The target is lipoprotein LpqN from Streptomyces.

Target sequence: MEHRGPTGASVRTRERGLRWGAAVLGGAAATMLLLAGCGGQSEGEAPAQGYERLKSPGVTVDFPAEWKAQSEAERPEAADAAAVLERDGRQLGKISVVLKYDDSRDAERAAASALGDHELQSKIEKFKDYSVNGTDDGQRINYSFEGTGAAGAPPKGESVNGVDVVGTDKSGETFLVRINAAESALSPDELEKVVETVKVVDTE

Starting minibinder sequence: GRRPVPARVVVTPNGIVVLKRDDGEKVFVIVRAKREGDAKSAELEEVTHALDDEDIEYEVKLKVEFDDDGEIEEVEADVERDDD

All structures and binding outcomes here are computed predictions, not measurements.

Q: How does F to P at binder position 28 change affinity for the target?

A: It probably raises it. The strand residue F28 lies against target L115, I124 and F127, and proline keeps L115 and F127. Its compact ring may fit this hydrophobic patch more easily, though the contacts alone do not explain the gain. This variant becomes the template, the best design so far, on which the next trial builds.

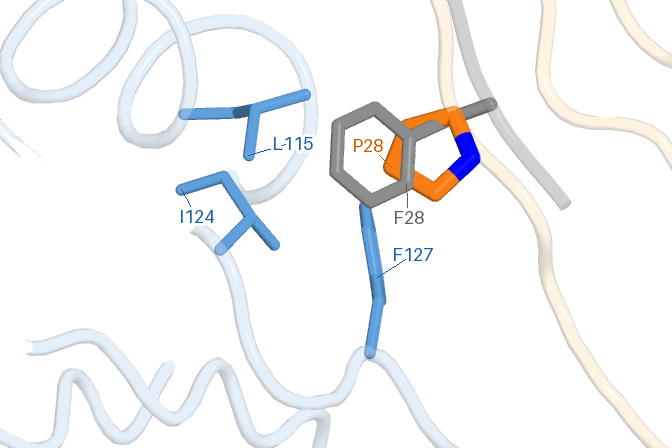
F to P at position 28 near target L115, I124 and F127, with the old side chain gray, the new one orange and target residues blue. These views use one predicted model apiece and draw its polar contacts as dashes; the description keeps to bonds found in a majority of the models.

Q: Do V to N at position 9 and I to M at position 30 leave binding intact?

A: No, they impair predicted binding. On the binder's strands, position 9 loses target E15, while position 30 keeps target E119 but loses L115. The binder also sits differently. Lost nonpolar packing at either position could be responsible.

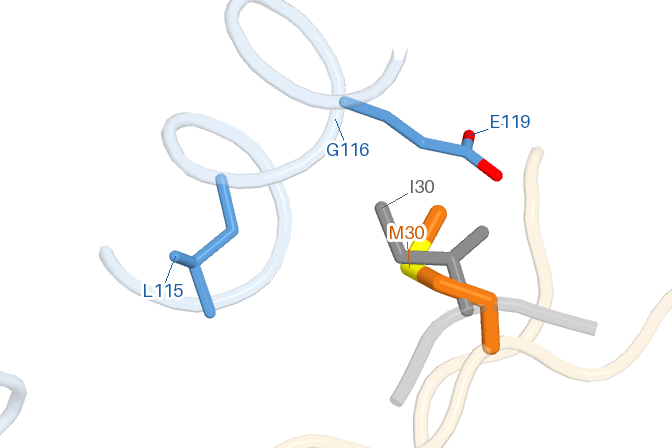
I to M at position 30, with target L115, G116 and E119.

Q: Is the variant with T to Y at position 12 better, worse or tied?

A: Worse, by prediction. The strand residue T12 rests on target S113, whereas tyrosine meets target E108, R109 and A112 in a different binding arrangement. The ring may be too large for the original site against the helix.

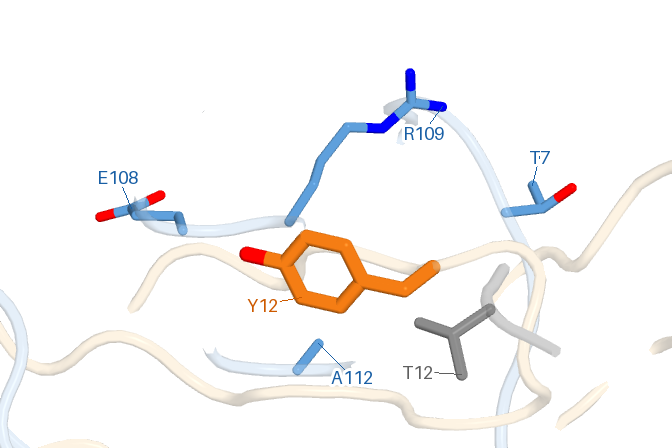
T to Y at position 12, with target T7, E108, R109 and A112.

Q: How do R to A at position 8 and V to F at position 17 change affinity?

A: They probably lower it. Alanine removes R8's salt bridges to target D106 and E108, and F17 fails to keep valine's contact with target A112. The binder shifts, losing other packing as its L51 gains target I124 and E125. Lost charge and added bulk are both plausible causes.

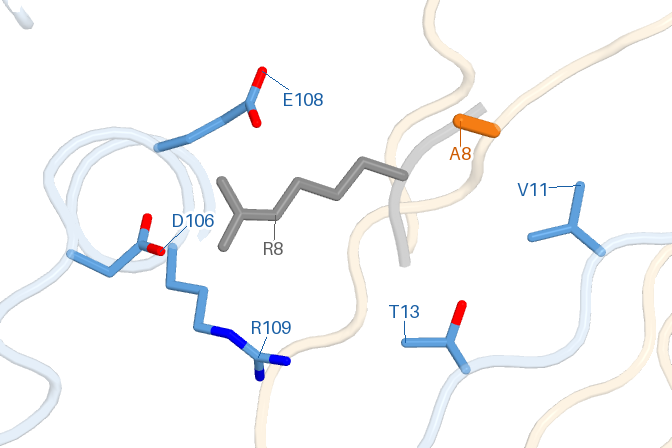
R to A at position 8, with target V11, T13, D106, E108 and R109.

Q: Does R to Y at position 8 leave binding intact?

A: No, predicted binding is severely impaired. The variant cannot be placed reliably on the target. Tyrosine lacks the positive charge that pairs with target D106 and E108, which suggests those bridges outweigh any repulsion from nearby target R109.

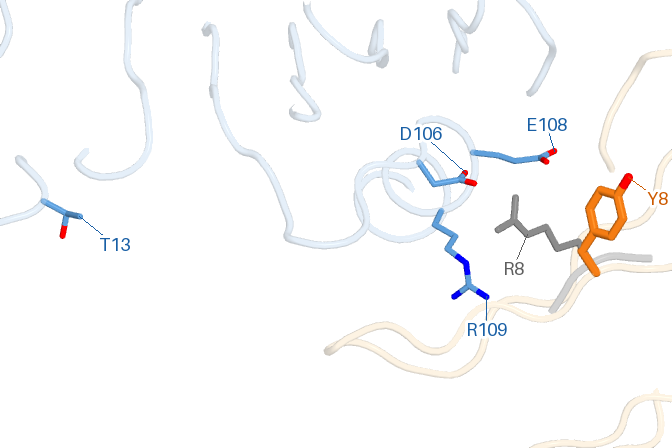
R to Y at position 8, with target T13, D106, E108 and R109.

Q: Better, worse or tie: which describes D to E at position 69 with I to Q at position 72?

A: Far worse, as computed. The original loop residues only graze the target, D69 at R19 and I72 at G17 and L18. The variant has no dependable bound arrangement, and such faint contacts do not explain so large a drop.

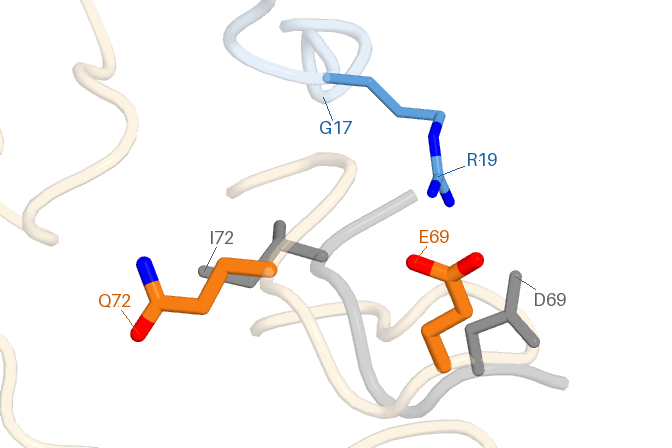
D to E at position 69 and I to Q at position 72, with target G17 and R19.

Q: How do E to L at position 71 and E to R at position 76 change affinity?

A: They probably lower it. Loop position 71 has no lasting target contact in either form. The strand residue E76 forms salt bridges with target R12 and R14, which R76 loses as the binder shifts. Charge reversal is a likely cause, but is not tested alone.

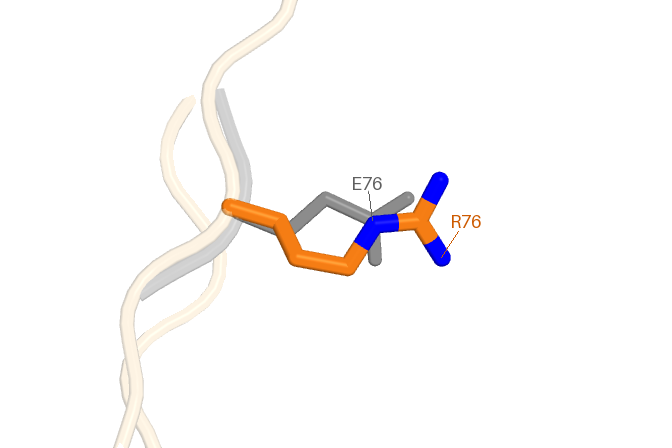
E to R at position 76, with no target residue near enough to draw.

Q: Do T to I at position 12 and E to Y at position 76 leave binding intact?

A: Yes, and they improve predicted binding. I12 keeps target S113, offering a branched shape like threonine's with more nonpolar surface. Y76 gives up the salt bridges and only brushes target R14, while binder P13 and N14 lose target W20 and G116, respectively. A better fit at position 12 may outweigh these losses. Both substitutions enter the template.

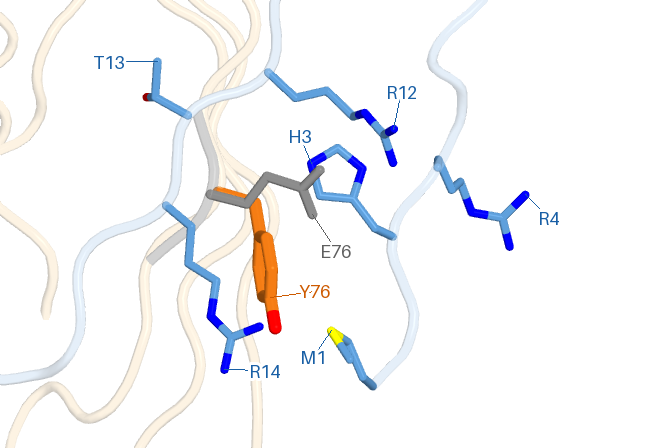
E to Y at position 76, with target M1, H3, R4, R12, T13 and R14.

Q: Is the variant with V to I at position 17 and A to M at position 77 better, worse or tied?

A: It is predicted to be far worse. I17 touches target A112 and L115, as V17 does in this template, and M77 loses alanine's faint contact with target V11. The binder shifts, bringing its R8 near the like charge of target R109. Either larger strand residue might disturb the fit, but the size of the drop is unexplained.

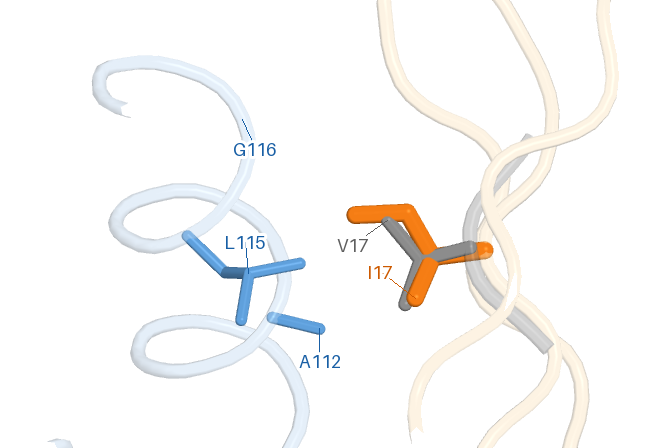
V to I at position 17, with target A112, L115 and G116.

Q: How does I to T at position 12 change affinity?

A: It probably lowers it. Both residues contact target S113. With threonine, binder N14 regains target G116, but binder R8 again approaches target R109. This reversal isolates position 12 and favors isoleucine, perhaps because a wholly nonpolar side chain sits better against the helix.

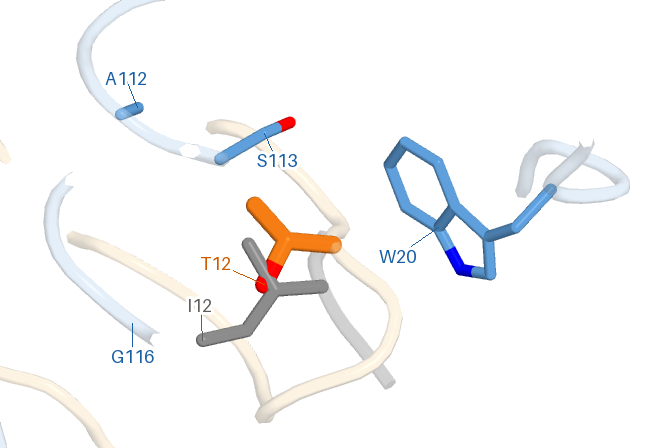
I to T at position 12, with target W20, A112, S113 and G116.

Q: Do V to L at position 5 and K to Q at position 63 leave binding intact?

A: No, modelled binding suffers greatly. Neither V5, in a loop, nor K63, in a strand, holds a consistent target contact, yet the variant has no reliable placement. The contacts offer no explanation.

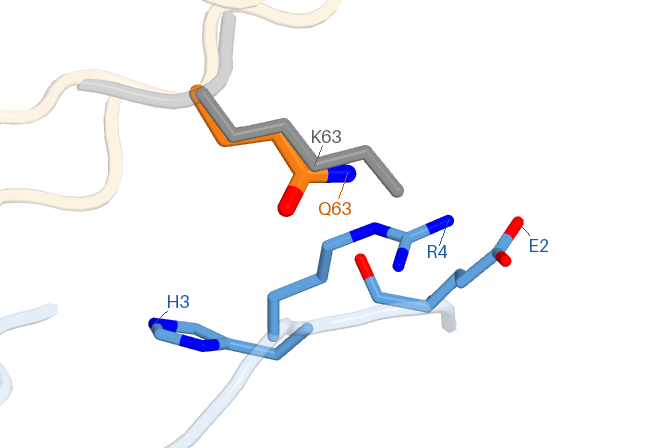
K to Q at position 63, with target E2, H3 and R4.

Q: Which tag fits L to I at position 19: better, worse or tie?

A: A predicted tie. The strand residue L19 lies against target E108 and F127, while I19 has no persistent contact and the binder docks differently. Why this costs so little is unclear. The template keeps leucine.

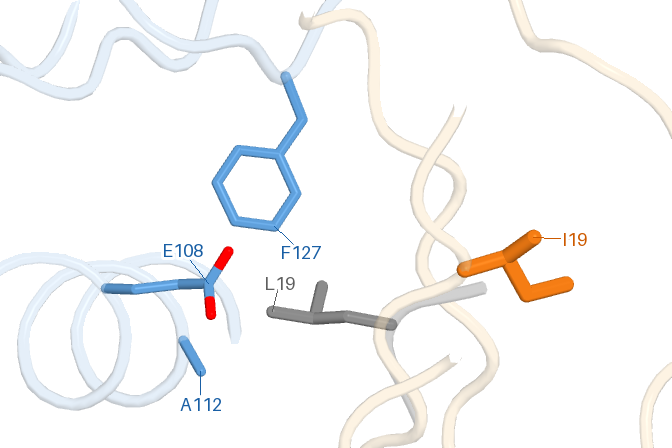
L to I at position 19, with target E108, A112 and F127.

Q: How do V to A at position 29 and Y to E at position 76 change affinity?

A: They probably raise it. Strand position 29 makes no regular target contact before or after. E76 merely grazes target A9, without recovering its earlier salt bridges. Elsewhere, binder E25 gains a salt bridge to target K126, so the benefit may be an indirect effect of either substitution. Both enter the template.

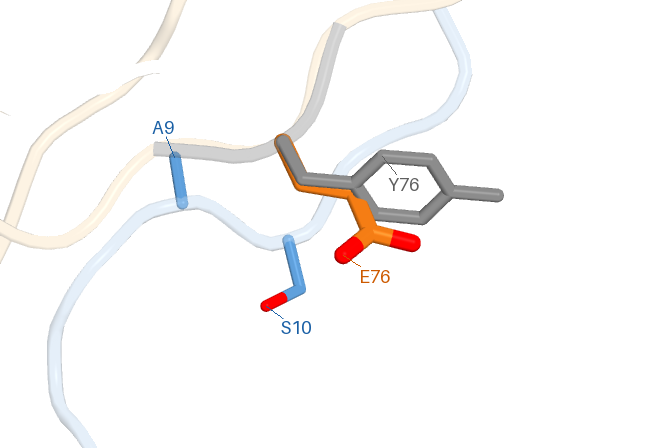
Y to E at position 76, with target A9 and S10.

Q: Does I to F at position 12 leave binding intact?

A: No, binding is expected to be much weaker. I12 fits against target S113, but the F12 variant has no trustworthy placement. Together with the tyrosine trial, this suggests too little room for an aromatic ring.

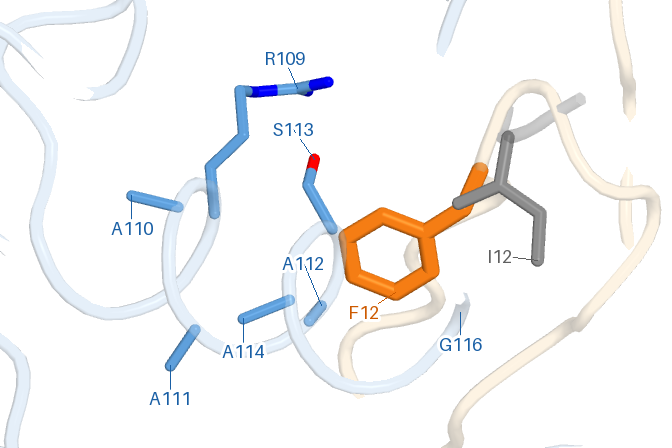
I to F at position 12, with target R109, A112, S113 and G116 among the residues drawn.

Q: Is the variant with E to G at position 25 and E to Q at position 73 better, worse or tied?

A: Worse, by prediction. G25 loses the salt bridge to target K126, and binder L51 loses target I124. Position 73 trades a faint contact with target T13 for a backbone-to-backbone hydrogen bond with target G17. That bond may not offset the lost bridge or glycine's flexibility in a strand, though neither substitution is tested alone. The template stands.

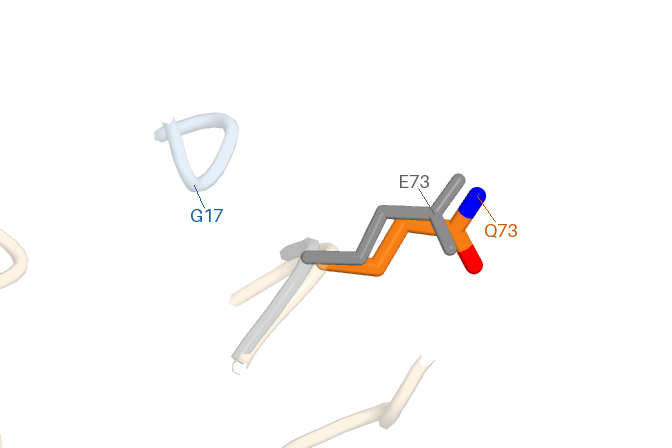
E to Q at position 73, with target G17.

The best design overall carries T to I at position 12, F to P at position 28 and V to A at position 29, with position 76 back at glutamate. It is predicted to bind far better than the start, and its interface is modelled with confidence.

Final sequence: GRRPVPARVVVIPNGIVVLKRDDGEKVPAIVRAKREGDAKSAELEEVTHALDDEDIEYEVKLKVEFDDDGEIEEVEADVERDDD

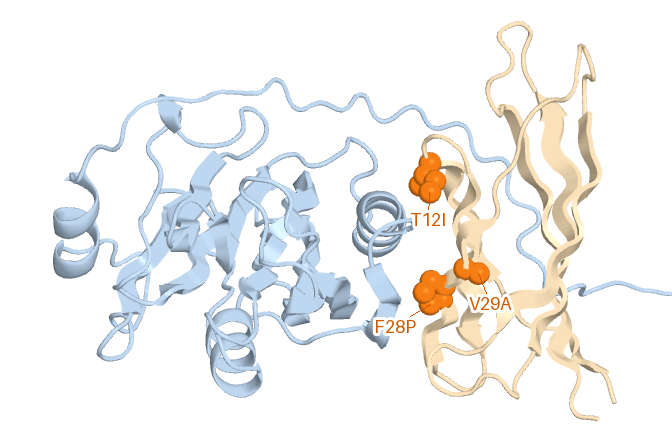
The final complex, with the target pale blue, the binder pale orange and side chains that differ from the start as orange spheres.

The predictions favor a binder whose strands lay compact nonpolar side chains against the target's helix and neighboring strand. Binder V10, I12 and V17 cover target R109, A112, S113 and L115. Binder L19, P28 and I30 extend that surface across target L115 and F127, and binder L51 reaches target I124 and K126. Single substitutions support isoleucine over threonine at position 12 and proline over phenylalanine at position 28.

Around this patch, the predictions favor complementary charges. Binder R8, R21 and K26 meet the acidic cluster of target D106, E108 and D129, binder R32 pairs with target E119, and binder E25 pairs with target K126. Of these, only R8 is tested alone.

They disfavor aromatic rings at position 12 and loss of the positive charge at position 8. Paired substitutions argue less firmly against enlarging V17, placing methionine at 30, removing E25 or putting arginine at 76. Even substitutions with little or no target contact can carry a large predicted cost.